Q: The target is phosphomannomutase from Pseudomonas, possibly just one domain of it: MNTSKLLVERIGLFPSSGNIHVEVHDSTHVIERIQVLYADNSLDSDASGAGFSMVFADWRFKLQVSDPLSVCLCVESRGDSQFMQVKTAELLANICGTEERP

The starting binder is a nanobody: QLQLVESGGGLVQAGGSMRLSCAASGTIDNALMGWHRQAPGKQRELVARILQDTIKYDDSVKGRFTISRDNTKNTVYLQMNSLKVEDTAVYYCAALPIRFNSDHNVRRYWGQGTQVTVSS

Predicted starting complex, target first:
């Protein structure tokens, strides 16, 4: 189904977090953990380079390795800036949470 | 660089109440703020976090603890009611500043902690 691609094509109407670089202790571990945590409800997912992106009904995010000790997060939502901010905070908490639960 | 200073800890009897404060050296308007705790021999764990009006609590403190913030004072609070001996820990304030709609680096900042001891 092309619903996720239609949302991507409307990127100009989507509030964005911008590119957020997050210091982590193991970027590969973070990528793997976040991918697993969010996989169940994604409509589309695309692995590229050193990371992945996922698309949901009203929002999407991209998470990439910047280097072994940092990741880059970008979150976008459909028309709702507060929803984008909530999802960004959720993702950042989970990214940091995987660093606190060895 | 953001500095966080916790206050309000101390000794309290089980069933009692205590309020922790965390003063930040800069704006916390768009920061993910949180309280974490570390009991002896255990790992540091999340207690509560807040971004704007979105709040999450650990299940062990729901209904007893309340996180709140005052952005004009750059301060976050943790009101702790119905305290139990298992709440004994060092409580740490954490901040994750976020600048939406721009490219930036994010890191988590920690305070030095304040001891909370709950006696029976």
């Amino acid at each position: 189904m092309n619903t996720s691609k239609l949302l991507v094509e409307r990127i100009g109407l989507f509030p964005s977090s911008g590119n957020i670089h997050v210091e982590v202790h193991d970027s590969t571990h973070v990528i793997e953990r976040i991918q697993v945590l969010y996989a169940d409800n994604s409509l589309d997912s695309d692995a590229s380079g050193a990371g992945f992106s996922m698309v949901f009904a009203d929002w999407r995010f991209k998470l990439q390795v910047s280097d072994p000790l940092s990741v880059c997060l970008c979150v976008e939502s459909r028309g709702d800036s507060q929803f984008m901010q909530v999802k960004t905070a959720e993702l950042l908490a989970n990214i940091c949470g995987t660093e606190e639960r060895p | 660089q953001l500095q966080l200073v916790e206050s309000g800890g101390g000794l309290v009897q089980a069933g009692g109440s205590m309020r922790l404060s965390c003063a930040a050296s800069g704006t916390i308007d768009n920061a993910l703020m949180g309280w974490h705790r570390q009991a002896p021999g255990k790992q540091r764990e999340l207690v509560a976090r807040i971004l704007q009006d979105t709040i999450k609590y650990d299940d062990s403190v729901k209904g007893r603890f309340t996180i709140s913030r005052d952005n004009t004072k750059n301060t976050v609070y943790l009101q702790m009611n119905s305290l139990k001996v298992e709440d004994t820990a060092v409580y740490y304030c954490a901040a994750l500043p976020i600048r939406f709609n721009s490219d930036h680096n994010v890191r988590r900042y920690w305070g030095q902690g304040t001891q909370v001891t709950v006696s029976s």

Where do they meet?

A: The binder's CDR3 runs along the target strand from Ile20 to Glu23 and the loop before it. All three CDRs also touch a helical face spanning target Gln82 to Gly97. Numbering is sequential along each chain, with no antibody scheme. Every structure and binding verdict here comes from computation, not experiment.

Q: With the start as our baseline, tell me whether R108Q leaves binding better or worse.

A: Far better, by prediction, so this mutant becomes the baseline. In CDR3, Arg108 lies against target Cys96 and forms a salt bridge with target Glu100. Glutamine keeps only the Cys96 contact, and binder Asn101 loses its backbone hydrogen bond to target Ser16. A shorter, neutral side chain may fit more easily, but the contacts don't explain the gain.

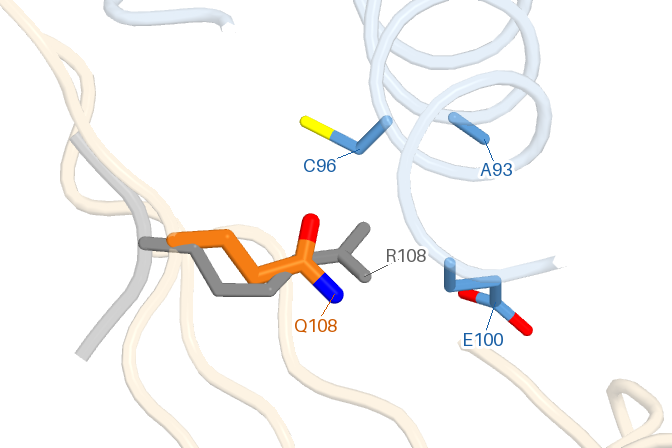
R108Q near target Ala93, Cys96 and Glu100, with the old side chain gray, the new one orange and target residues blue. Each close-up shows one of several predicted models, with close polar atoms joined by dashes; the description keeps to bonds found in a majority of the models.

Q: Would the N101Y+V106Y mutant bind better or worse than the baseline?

A: Far worse, as modelled. In the baseline, binder Asn101 makes a backbone hydrogen bond with target Ser17, while binder Val106 pairs with the target strand and rests on its Ile20 and Val22. With the tyrosines, no reliable binding arrangement emerges. Crowding is plausible, though neither mutation can be singled out.

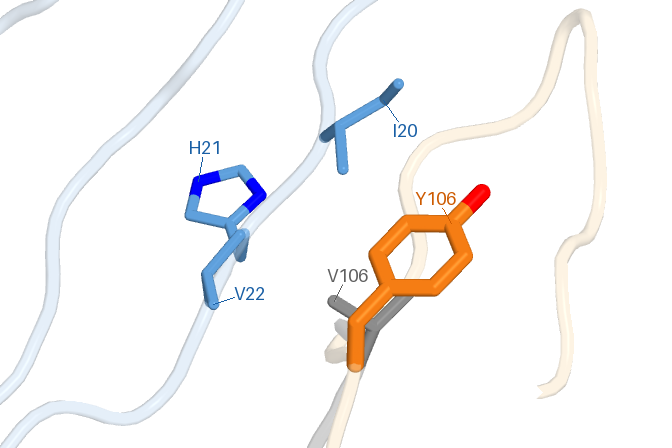
V106Y beside target Ile20, His21 and Val22.

Q: Does L96Y+D103E compromise binding?

A: Yes, the predicted loss is large. Binder Leu96 sits against target Leu92 and Cys96, and binder Asp103 hydrogen-bonds to target Asn19. Both CDR3 replacements are larger, but the mutant can't be placed with confidence, so the cause stays open.

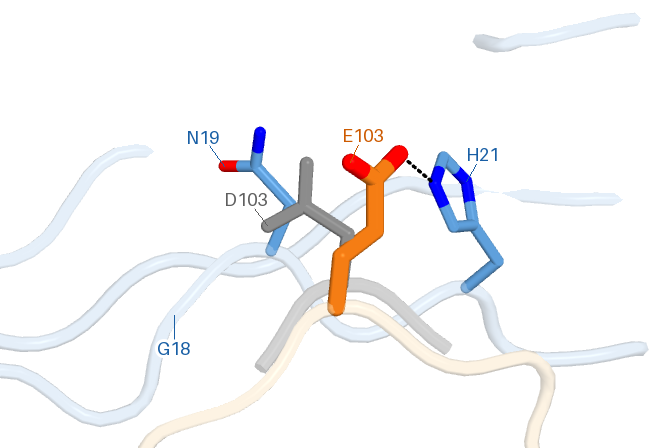
D103E beside target Gly18, Asn19 and His21.

Q: Tell me whether F100R makes binding better or worse.

A: Far worse, in the prediction. The ring of binder Phe100 nestles among target Ser17, Met84, Gln85 and Thr88, whereas arginine only grazes Gln85. Hydrogen bonds from binder Asn101 to target Ser17 and from binder Asp103 to target Asn19 also go, suggesting that the ring steadies this version of CDR3.

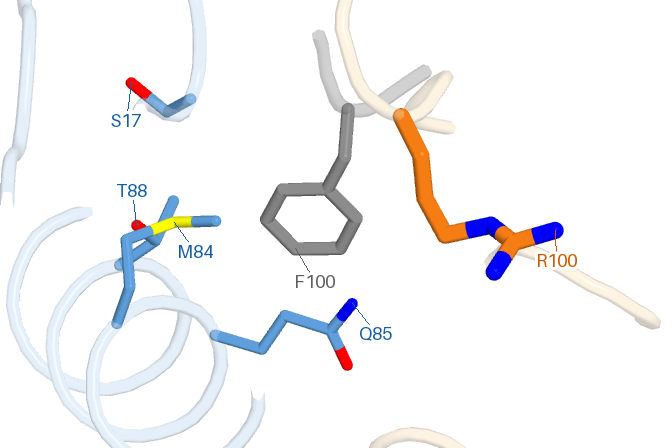
F100R among target Ser17, Met84, Gln85 and Thr88.

Q: Would the S102A mutant bind better or worse?

A: Neither; it is expected to bind about the same. Binder Ser102 only brushes the target loop from Ser17 to Asn19, and alanine is similarly detached, so the hydroxyl seems to add little. The baseline keeps serine.

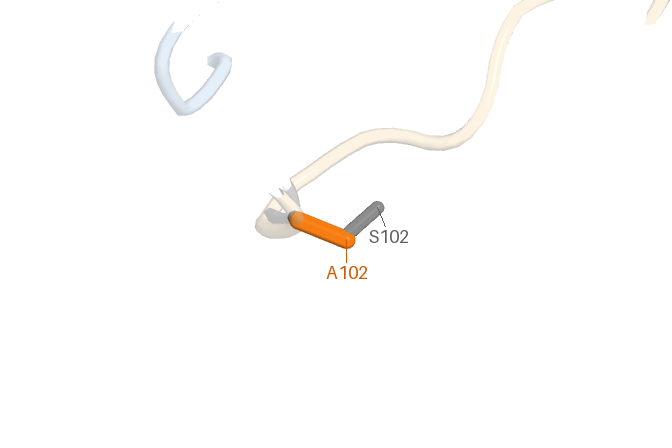
S102A, with no target residue near enough to be drawn.

Q: Does R107I compromise binding?

A: Yes, predicted binding is weaker. Binder Arg107 lies along target Glu23 and forms a salt bridge with it. Isoleucine finds no lasting contact, and binder Val106 loses its backbone bond to Glu23. The charge pair probably helps secure that end of the strand.

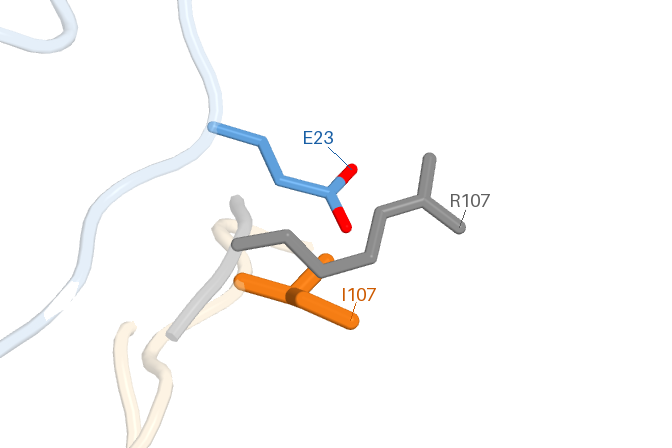
R107I beside target Glu23.

Q: Tell me whether L32F+F100P leaves binding better or worse.

A: Far worse, as computed. Leu32 in CDR1 touches target Ala89 and Ala93, while binder Phe100 spans the target's loop and helix. Proline removes the aromatic ring and restricts the backbone, and phenylalanine in CDR1 adds bulk. Either could be responsible, and there is no dependable structure to consult.

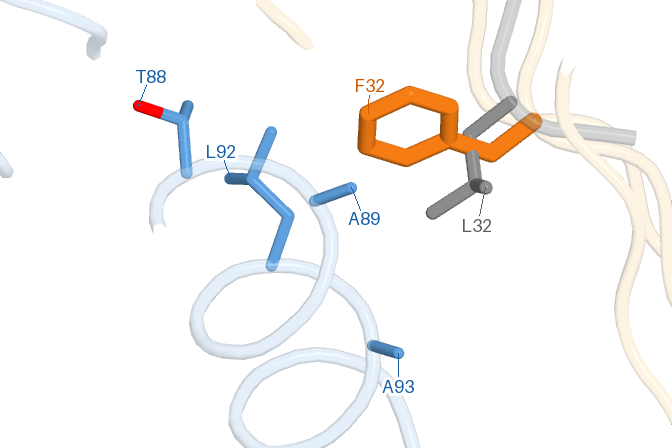
L32F facing target Thr88, Ala89, Leu92 and Ala93.

Q: Would the H104W mutant bind better or worse than the baseline?

A: Far worse, by prediction. Binder His104 rests on target Ile20 and bonds backbone to backbone with target Asn19 and His21. Tryptophan may be too large to allow that pairing, although the mutant's placement is too uncertain to confirm this.

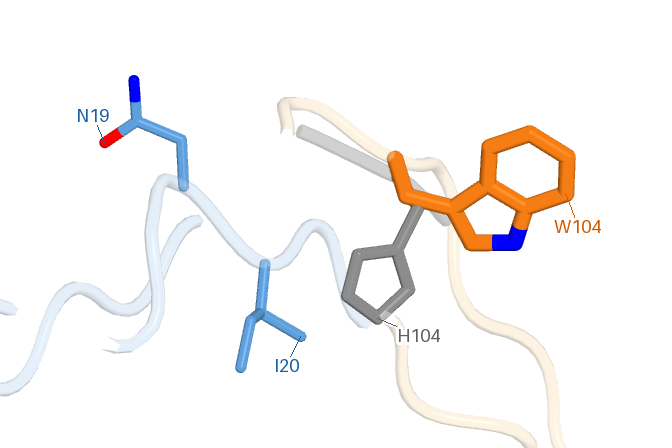
H104W beside target Asn19 and Ile20.

Q: Does L96I compromise binding?

A: No, it's a predicted improvement, and it joins R108Q in the baseline. Leucine and isoleucine both contact target Leu92 and Cys96, so the partners alone don't explain it. Isoleucine branches closer to the backbone, which may suit this hydrophobic patch.

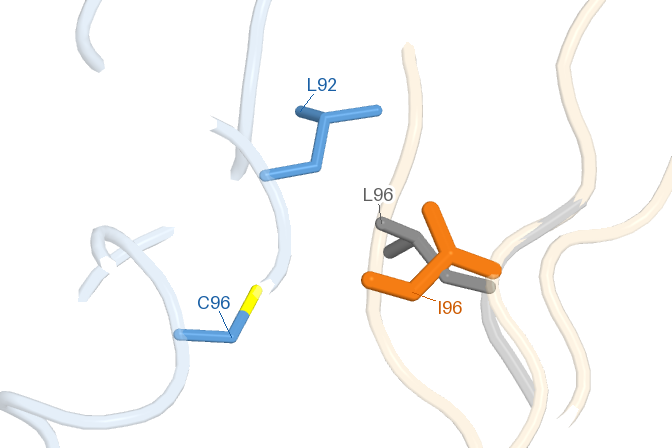
L96I against target Leu92 and Cys96.

Q: Tell me whether L51F+N105Y leaves binding better or worse.

A: Better, as modelled, and both mutations enter the baseline. In CDR2, Phe51 keeps leucine's contacts with target Gln85 and Ala89 and adds Val86. Binder Tyr105 leans on target His21, which asparagine hardly reaches.

Elsewhere, binder Gln52 gains a hydrogen bond to target Gln85, framework Arg44 meets target Glu100, binder Leu32 trades target Ala89 for Ala93, and binder Val106 leaves target Val22. The rings plausibly cover more surface, but the gain belongs to the pair.

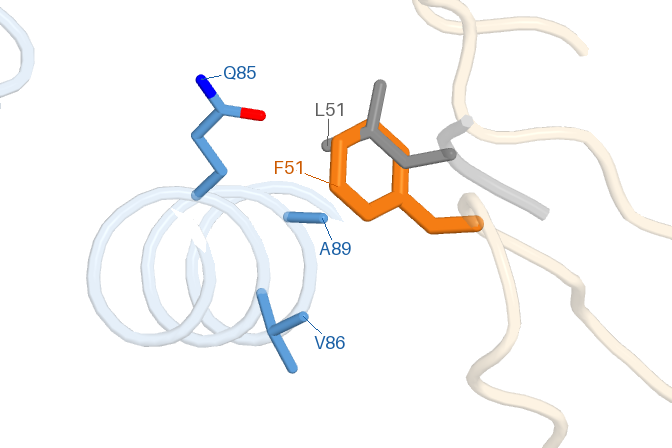
L51F against target Gln85, Val86 and Ala89.

Q: Would the I98W+V106S mutant bind better or worse?

A: Worse than the baseline, by prediction. Binder Ile98 touches target Ala89 and Leu92. Tryptophan keeps Leu92 and reaches Ile20, Gln85 and Thr88, but binder Phe100 comes away from target Ser17 and Thr88. Binder Ser106 retains the backbone bonds while losing valine's packing against target Ile20 and Leu92. Tryptophan may be displacing Phe100, though the two mutations' effects aren't separated here.

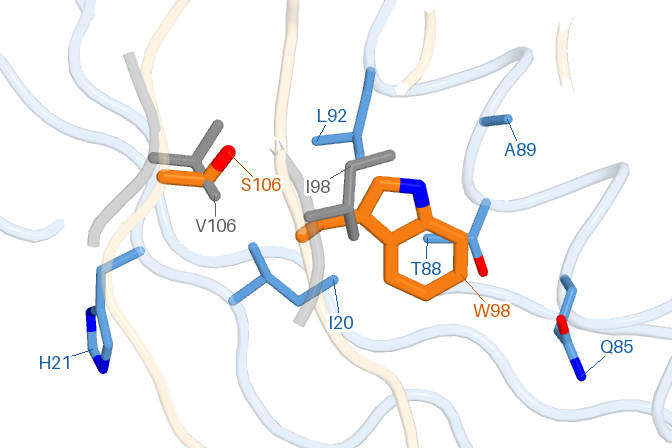
I98W+V106S with target Ile20, His21, Gln85, Thr88, Ala89 and Leu92.

Q: Does Y105H compromise binding?

A: No, it is predicted to match the baseline. Histidine lies against target His21 as tyrosine does, so either flat ring appears to serve. Tyrosine stays.

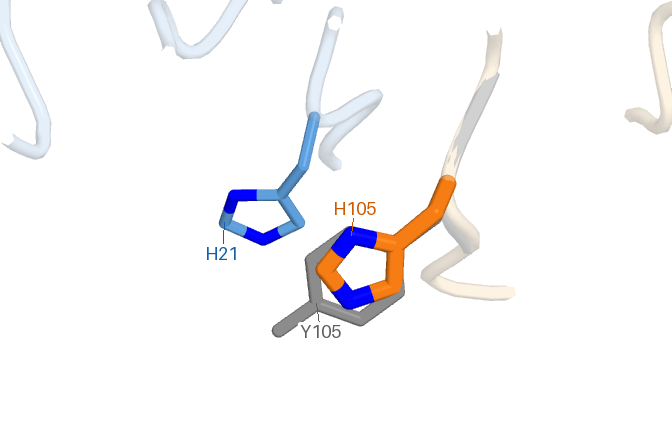
Y105H against target His21.

Q: Tell me whether R99N+D103N makes binding better or worse.

A: Neither; computed binding looks about equal, and the baseline stands. Binder Arg99 only skims target Ser17 and Ile20, and its replacement has no steady partner. Binder Asn103 keeps aspartate's packing and hydrogen bond with target Asn19, although binder Asn101 loses its bond to Ser17. Removing both charges together seems tolerable.

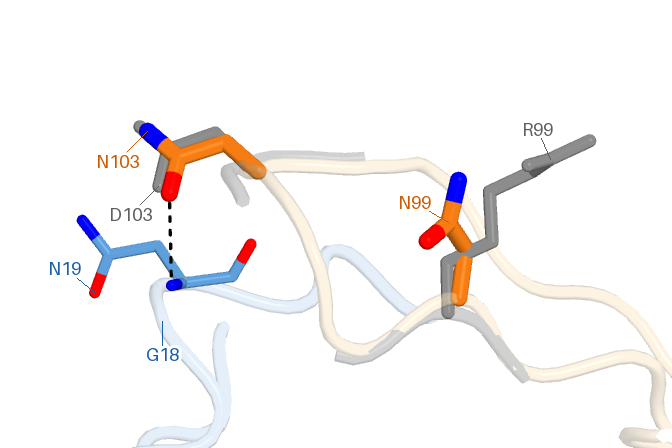
R99N+D103N with target Gly18 and Asn19.

Q: Would the V106A mutant bind better or worse?

A: Neither; the prediction is about the same, so valine stays. Alanine gives up packing against target Ile20 and Leu92, and binder Arg44 leaves target Glu100, but the backbone bonds to target His21 and Glu23 persist. Strand pairing may matter more here than side-chain packing.

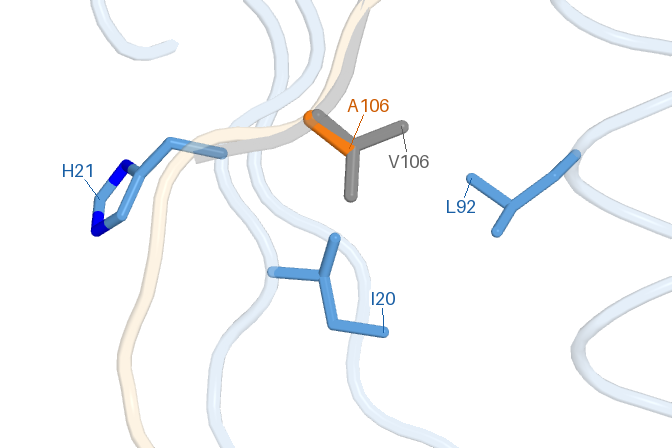
V106A near target Ile20, His21 and Leu92.

Q: Does V106R compromise binding?

A: Yes, severely, as modelled. Arginine keeps the backbone bonds and the contact with target Ile20 but loses Leu92. Binder Asp103 also lets go of target Asn19, and binder Arg44 of target Glu100. Since alanine is tolerated, the likely trouble is fitting a long, charged side chain into a tight hydrophobic space.

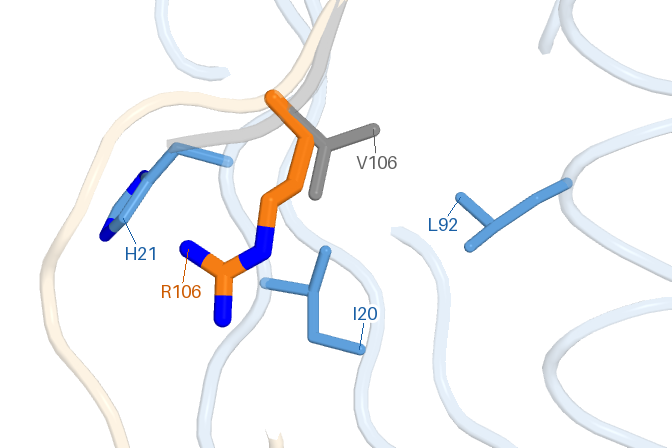
V106R near target Ile20, His21 and Leu92.

Q: Tell me whether D103G leaves binding better or worse.

A: Neither; predicted binding is about level, and aspartate stays. Glycine loses the hydrogen bond and packing with target Asn19, barely reaching it or His21. Binder Leu32 regains target Ala89, while binder Arg44 loses target Glu100. The aspartate side chain therefore looks dispensable.

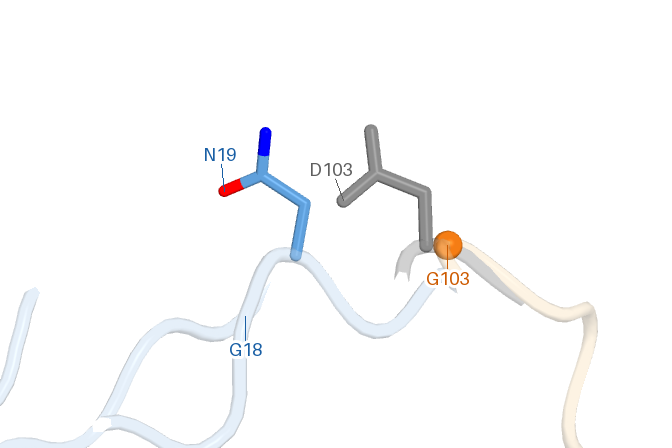
D103G beside target Gly18 and Asn19.

Q: Would the R49F+D103L mutant bind better or worse than the baseline?

A: Far worse, as computed. In CDR2, Phe49 keeps arginine's contact with target Ala93 and adds Glu90, and other binder residues gain packing on that helix. But binder Leu103 touches target Asn19 without hydrogen-bonding, and binder Asn101 and His104 lose their backbone bonds to the target loop. Extra packing may not compensate for a loosened CDR3, though either mutation could be the cause.

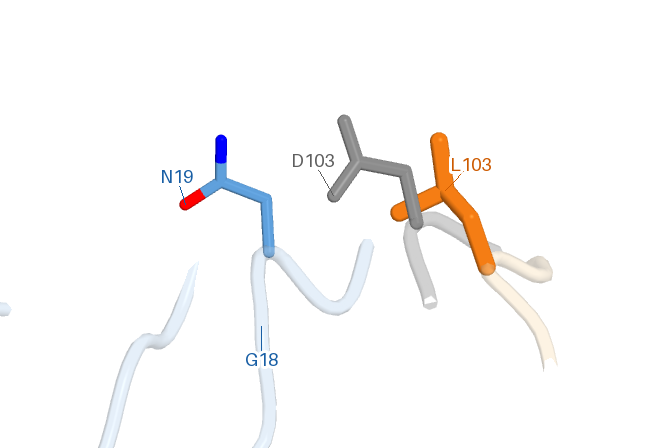
D103L beside target Gly18 and Asn19.

Q: Does F100R+S102G compromise binding?

A: No, it is expected to match the baseline, which stays unchanged. Of phenylalanine's target partners, arginine keeps only Gln85. Binder Gly102 makes a backbone bond to target Ser17, which serine only brushes, while binder Asn101 loses its own. Glycine's flexibility may offset the large loss seen with F100R alone, but the baseline has also changed since that comparison.

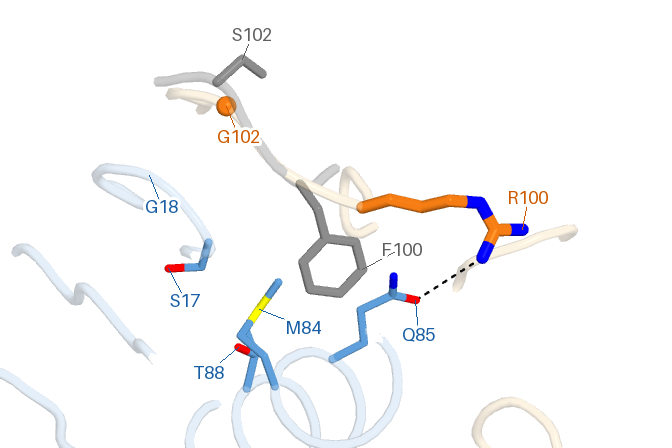
F100R+S102G with target Ser17, Gly18, Met84, Gln85 and Thr88.

Q: Tell me whether Q52H leaves binding better or worse.

A: Neither; modelled binding looks about equal. Binder Gln52 hydrogen-bonds to target Gln85, and histidine bonds to target Gln82 instead, apparently an even trade. Glutamine stays.

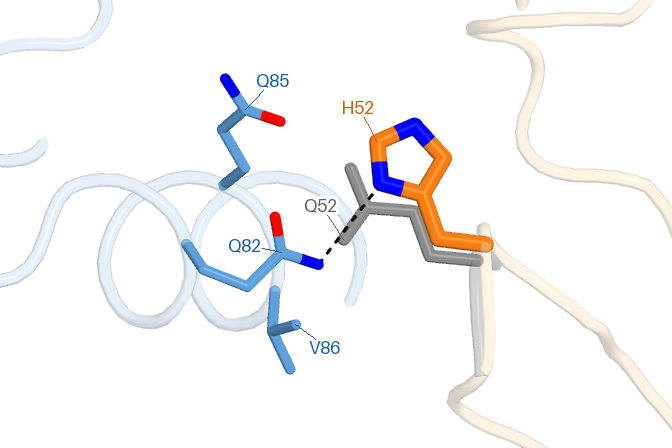
Q52H near target Gln82, Gln85 and Val86.

Q: Which design comes out best overall?

A: L51F+L96I+N105Y+R108Q, which is predicted to bind far better than the start, with a confidently modelled interface. Its sequence is: QLQLVESGGGLVQAGGSMRLSCAASGTIDNALMGWHRQAPGKQRELVARIFQDTIKYDDSVKGRFTISRDNTKNTVYLQMNSLKVEDTAVYYCAAIPIRFNSDHYVRQYWGQGTQVTVSS

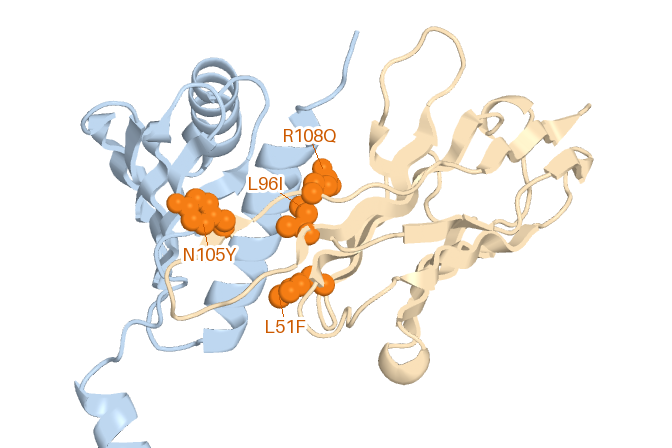
The whole final complex, with the target pale blue, the binder pale orange and the side chains that differ from the start as orange spheres.

Q: What does this target want from a binder?

A: The predictions favor a CDR3 whose backbone pairs with the target from Ser17 to Glu23. Along that stretch of the binder, they prefer histidine to tryptophan at 104, a small side chain such as valine or alanine at 106, and arginine at 107 to meet target Glu23.

Against the helix, they favor binder Ile96 on target Leu92 and Cys96, and strongly prefer glutamine to arginine at 108. Rings at binder 51 and 105 help as a pair, with tyrosine or histidine serving at 105. Binder Ile98 and Phe100 are the safer choices at their positions, though arginine at 100 is tolerated in a mutant that also has Gly102. There is latitude at binder 52, 102 and 103, which accept histidine, alanine and glycine respectively.

The predictions disfavor a long, charged residue at binder 106, loss of the salt bridge at 107, and added bulk that disturbs CDR3's hold on the target, even when it brings new contacts on the helix.